An arginine, flanked by others on the exposed strands of a WYL domain-containing protein, sits at the heart of the site that this 68-residue minibinder is modelled to cover.

Target sequence: MVTSYDIWQVVTNAIQETKIVMLSYRKQNGEIVSHQVVPIDILVRMRTDGRRVEYLFGHRLDFPFRERGGRTERSFLLEKILAIRATEHRFHPTEYVDLTSTQPRWFIPRKWAEQIKKVA

Starting binder: MTLKEFIEKYRKLMSPEIYNLLKKALKDNADYFIMDDGNGDVIWKGKLYEIEVKDGKVKVTEDDFYIQ

Here is the predicted structure of the unmutated complex.
Amino acid sequence: MVTSYDIWQVVTNAIQETKIVMLSYRKQNGEIVSHQVVPIDILVRMRTDGRRVEYLFGHRLDFPFRERGGRTERSFLLEKILAIRATEHRFHPTEYVDLTSTQPRWFIPRKWAEQIKKVA
Amino acid sequence: MTLKEFIEKYRKLMSPEIYNLLKKALKDNADYFIMDDGNGDVIWKGKLYEIEVKDGKVKVTEDDFYIQ
């Protein structure tokens, strides 16, 4: 059983290293699925009922088809993630976020704007 | 519970506005996590909608702190 600490460590490292993750997830209908995901951030919030929830926000890459406009965005409740690991495959952040005209406020620190300038 | 089950179970407690919002989110395959007591979150089009079943009705609150 993967812990929240382990998930945070894997996701943080994958974001900083621009690596795609593979995760196994239990859906609300009980079905267990596995996905390749480009990790974007973790959202932490306190619900009005006092519960703390944590969501991995990312892009799912293994859709059989993509909707027009690249709407592959998915959110995964961390407590429903059964397993997660970084893969050897990297992604290019500019394919998923606009780093040229906005300054996103990330929960997980990263240097994506600096990284894409070094490659260019 | 699934978002479809939630809508079917609690339809009588929803305003038309909330019903339409959740039906559209369901049709658009939004992400969600809904507990058996009806409390939960629907994440759709870059926004988070907190759902509560309280005081005999469904309440929905948009989260002002959703990143991006």

All structures and outcomes here are computed predictions, not measurements. The arginine is target R47, and swaps always name binder residues.

## Candidate 1

Y32F+F33Y+I34V+E50F alters three first-strand residues that meet target Q28, plus E50, which pairs with target R45 and R47. Taken together, the swaps are predicted to disfavor binding strongly. No reliable pose emerges, so the cause is unclear.

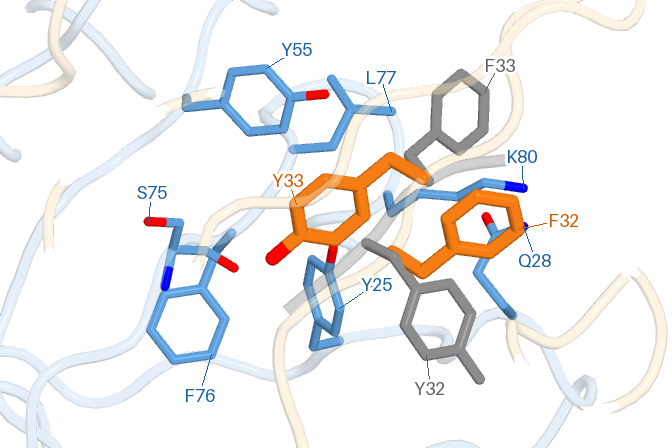
F33Y and Y32F laid onto the earlier pose near target Q28, L77 and K80, with old side chains gray, new ones orange and target residues blue. Only one of the repeated predictions is pictured each time, with dashes for its possible hydrogen bonds; the text follows the consensus of the predictions, so the two can differ.

## Candidate 2

F33D+M35E makes the first strand more acidic, replacing F33, which rests against target Q28, L77 and K80, and M35, against target R51. In short, the prediction is much worse. The binder has no dependable placement, perhaps because hydrophobic packing is lost.

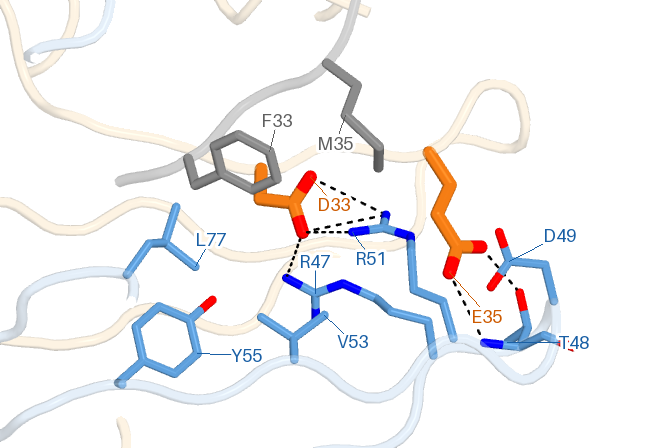
F33D and M35E near target R47, R51 and L77.

## Candidate 3

N29E+I67P changes two loop residues: binder N29, whose backbone hydrogen-bonds to target R74, and I67, which has no lasting partner. After these swaps, predicted affinity is about the same. E29 keeps the bond, plausibly because it needs no particular side chain, and P67 only grazes the target. The starting design stays.

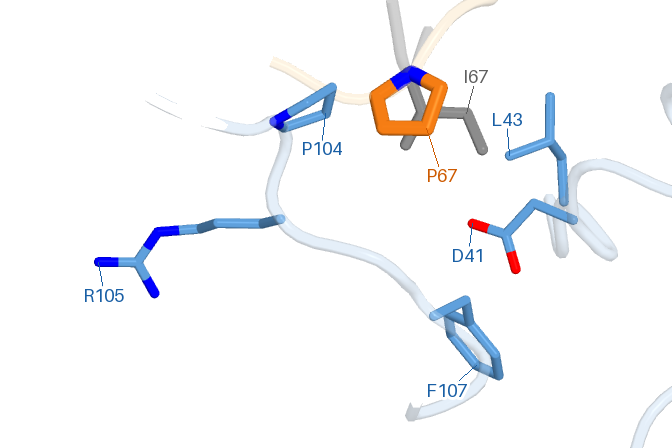
I67P near target D41, L43 and R105.

## Candidate 4

M1N+F33D changes the first residue, whose backbone bonds to target Q28, and removes the ring lying on target L77. The model expects binding to fall sharply. It finds no convincing pose, and the two effects cannot be separated.

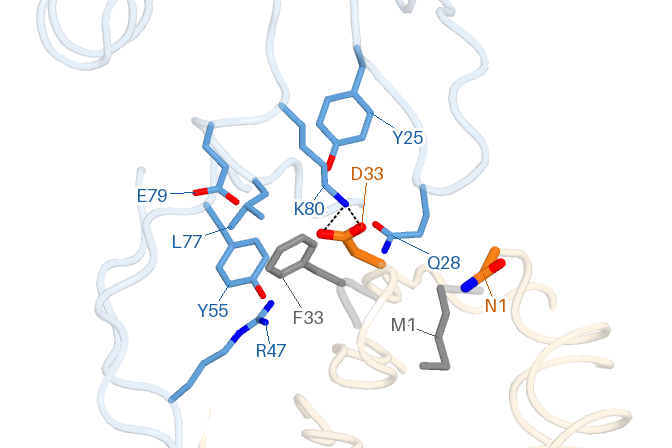
F33D and M1N near target Q28, L77 and K80.

## Candidate 5

N29E+F33D pairs the loop swap beside target R74 with loss of the same ring. This binder is predicted to underperform the best design so far. The pose shifts, and D33 forms salt bridges with target R47 and R51 but approaches target E79. Since N29E was tolerated earlier, lost packing or repulsion at D33 is the likelier cause.

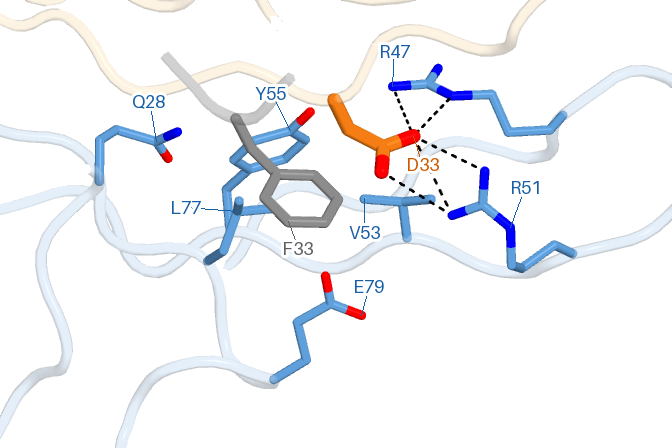
F33D among target R47, R51 and E79.

## Candidate 6

N29E+F33D+M35E+I67P combines both loop swaps with replacement of the side chains lying on target L77 and R51. This variant is expected to bind more tightly, and becomes the best design so far.

D33 bridges target R47 and K80, E35 bridges target R47 and R51, and P67 rests on target W106. The acids appear to suit this basic patch. Yet they fare badly without the loop swaps in candidate 2, so credit belongs to the combination.

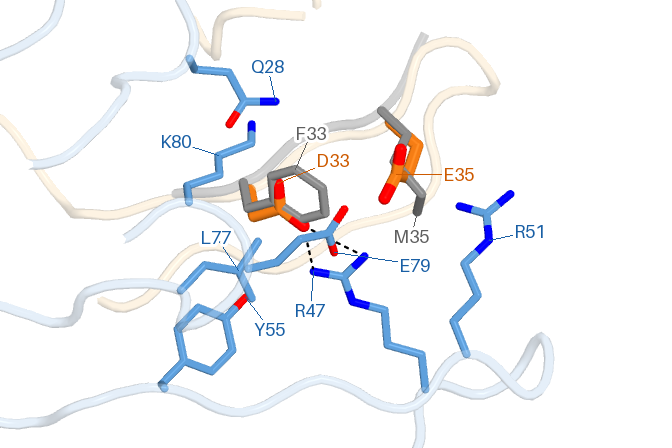
F33D and M35E among target R47, R51 and K80.

## Candidate 7

L48Q replaces a third-strand leucine lying against target R45. Taken on its own, it appears to disfavor binding heavily in the model. No settled pose remains, suggesting that the hydrocarbon stem of this arginine needs a nonpolar partner.

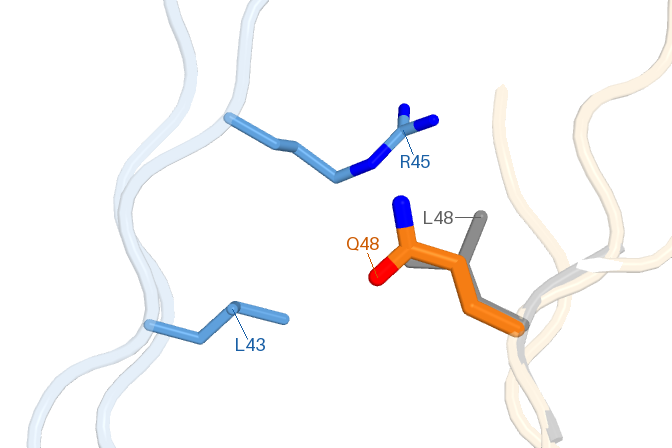
L48Q laid onto the earlier pose beside target L43 and R45.

## Candidate 8

Y32L+Y66L removes a strand tyrosine touching target Q28 and a loop tyrosine touching target D41. Put briefly, the computed result is far worse. The binder cannot be placed reliably; leucine may be a poor substitute for either flat ring.

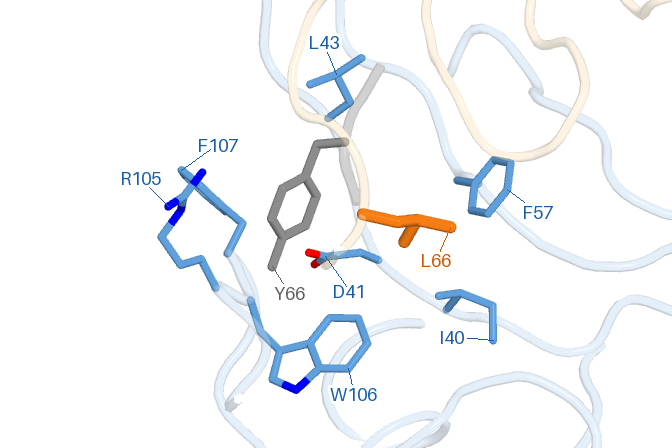
Y66L near target D41, L43 and F57.

## Candidate 9

K45N+E50K changes a loop lysine that brushes target R71 and the third-strand glutamate bonded to target R45 and T48. Afterward, predicted affinity is lower. Neither new residue holds a contact, and the pose moves. A lysine at 50 may be repelled by the nearby arginines, though its effect is not isolated.

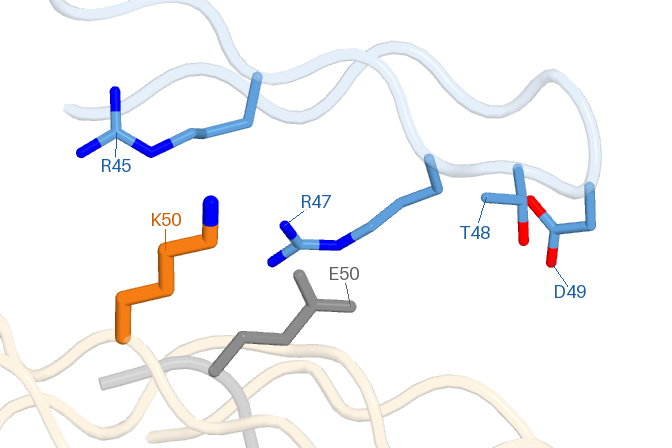
E50K near target R45, R47 and T48.

## Candidate 10

E50Q keeps that glutamate's shape but removes the charge paired with target R45. The model expects binding to rise, and the swap is carried forward. Q50 hydrogen-bonds to the backbone of target M46, while binder N39 moves its hydrogen bond from target D49 to T48. An amide can donate a hydrogen bond where a carboxylate cannot, which may explain the better fit.

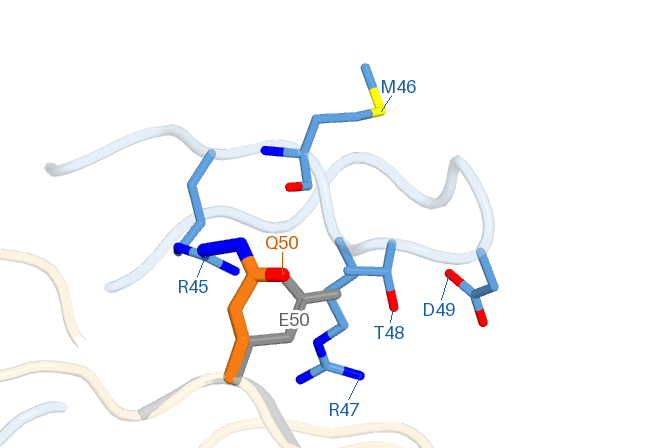
E50Q beside target R45, M46 and T48.

## Candidate 11

M1S+P16K changes the first residue, now only skimming target Q28, and a second-helix proline with no stable target contact. The resulting binder is predicted to outperform the best design so far, and both swaps are kept. Their contacts are unchanged and do not explain the gain.

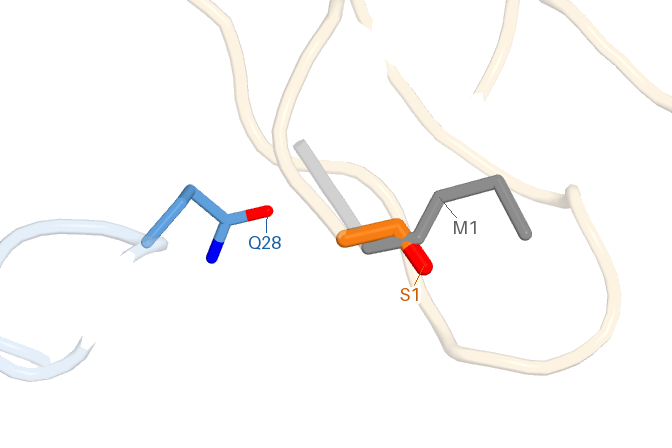
M1S near target Q28.

## Candidate 12

Q50E restores the acid in place of the amide bonded to target M46. This variant is expected to bind far less tightly. E50 regains its salt bridge with target R45, but binder D64 loses its backbone bond to that residue, and binder N39 lets go of target T48. The salt bridge seems to come at the cost of a better surrounding arrangement.

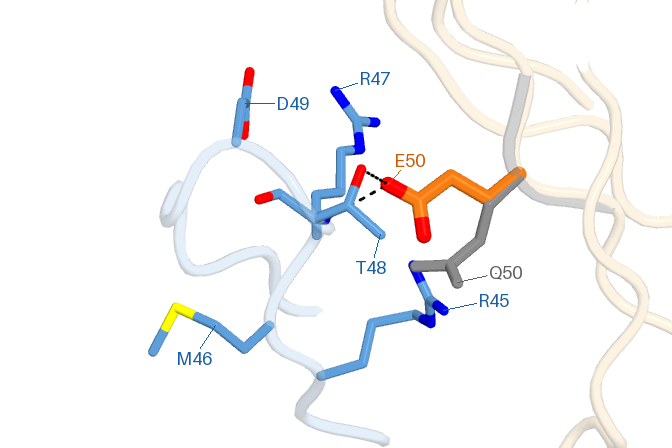
Q50E beside target R45, M46 and T48.

## Candidate 13

I51L reshapes a third-strand side chain that only grazes target T48. By itself, it appears binding-neutral in the model and is not kept. L51 is equally peripheral, which probably accounts for the tolerance.

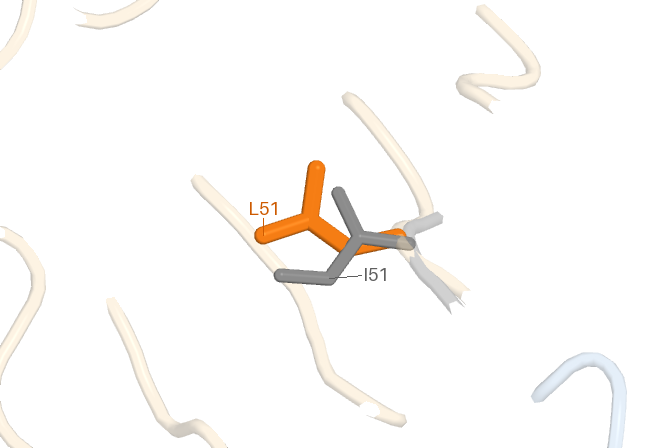
I51L, with no target residue close enough to be drawn.

## Candidate 14

N39Y replaces a second-strand asparagine that hydrogen-bonds to target T48 and leans on target D49. In a word, the prediction is worse. Y39 keeps the packing but loses the bond, suggesting that a compact amide better fits this target loop.

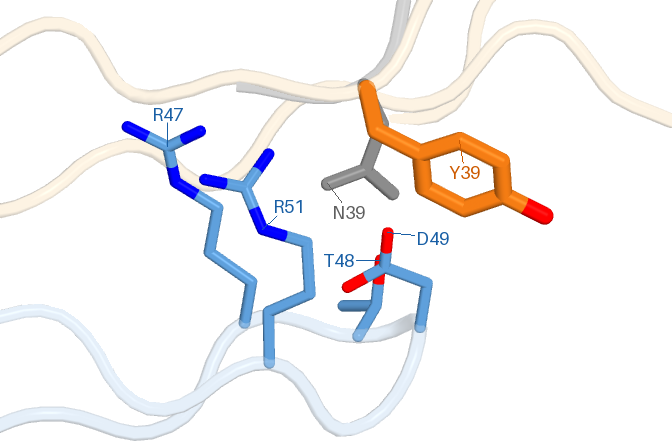
N39Y near target T48 and D49.

## Candidate 15

D64F changes a fourth-strand residue whose backbone bonds to target R45. After the swap, computed affinity is much lower. F64 has no lasting contact, and the bonds from binder F65 to target R45 and binder Q50 to target M46 also disappear. The bulky ring may disturb how the backbones line up.

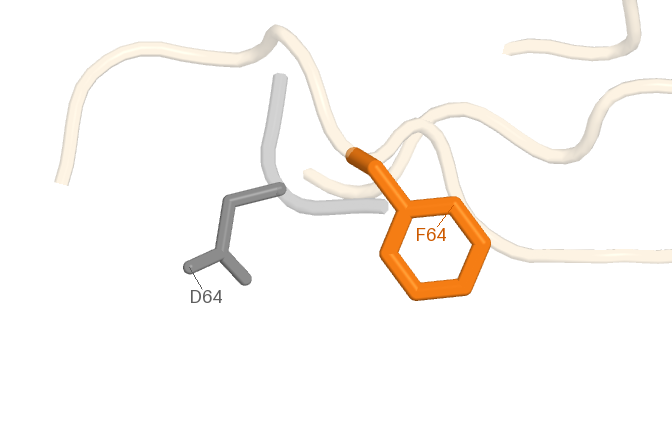
D64F, with the old binder laid onto the new pose and no target residue near enough to draw.

## Candidate 16

Y32D+D37N+D41E+Y66I replaces the tyrosines on target Q28 and F57, a loop acid near target D49, and a second-strand acid bonded to target R47 and Y55. The model expects binding to fall steeply. N37 removes a like-charge pairing, and E41 and I66 keep their partners, but D32 scarcely reaches target Q28. Lost aromatic surface is one possible cause.

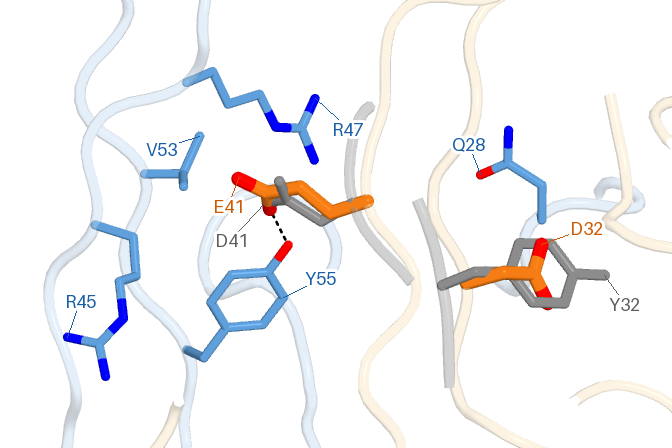
D41E and Y32D near target Q28, R47 and Y55.

## Candidate 17

Y32F+I43A removes the hydroxyl from the ring on target Q28 and shortens a second-strand side chain lying on target Y55. This binder is predicted to fall far short of the best design so far. No trustworthy pose results; a gap left by alanine, the missing hydroxyl, or both could be responsible.

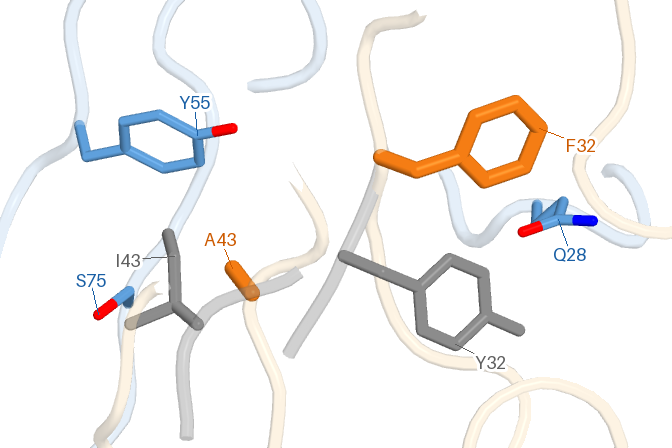
Y32F and I43A near target Q28, Y55 and S75.

## Candidate 18

D33S+E35K+N39H+D64T replaces the acids facing target R47, R51 and K80, along with residues bonded to target T48 and R45. The variant is expected to bind much less tightly. Its placement is uncertain, plausibly because it loses acids and adds a lysine opposite a basic surface.

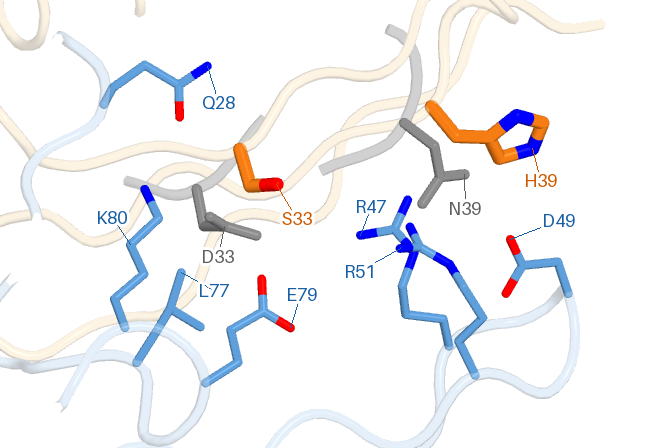
D33S and N39H near target R47, D49 and K80.

## What the target wants

The best design overall is candidate 11, which carries M1S+P16K+N29E+F33D+M35E+E50Q+I67P. Its interface is modelled with confidence, and it is predicted to bind far better than the start.

Final binder: STLKEFIEKYRKLMSKEIYNLLKKALKDEADYDIEDDGNGDVIWKGKLYQIEVKDGKVKVTEDDFYPQ

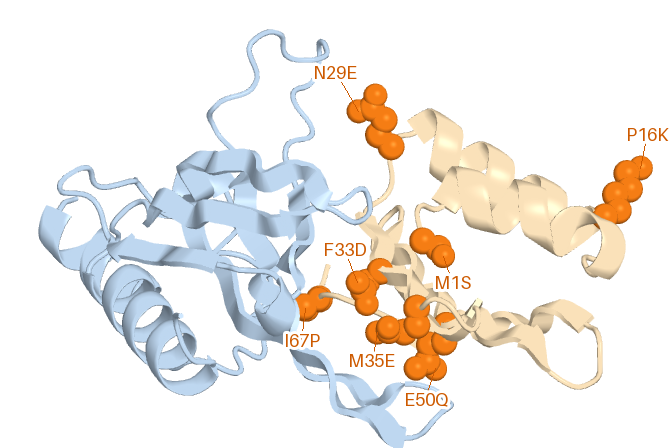
The final complex, with the target pale blue, the binder pale orange and side chains that differ from the start as orange spheres.

The predictions favor an acidic binder face: E29 and D31 opposite target R74, and D33, E35 and D41 around target R47 and its basic neighbors. The acids at 33 and 35 help only when accompanied by the loop swaps N29E+I67P. Near target M46 and T48, the preference turns to neutral amides, glutamine at binder position 50 and asparagine at 39.

The favored designs also keep binder L48 against target R45, with the backbone of binder D64 and F65 bonded to that same arginine. Binder Y32, I43 and Y66 supply aromatic or nonpolar packing on target Q28, Y55 and F57 respectively, although the evidence for them comes from combined swaps. The predictions discourage glutamine at 48, a charge of either sign at 50, large rings at 39 or 64, and stripping acids from the face that meets the arginines.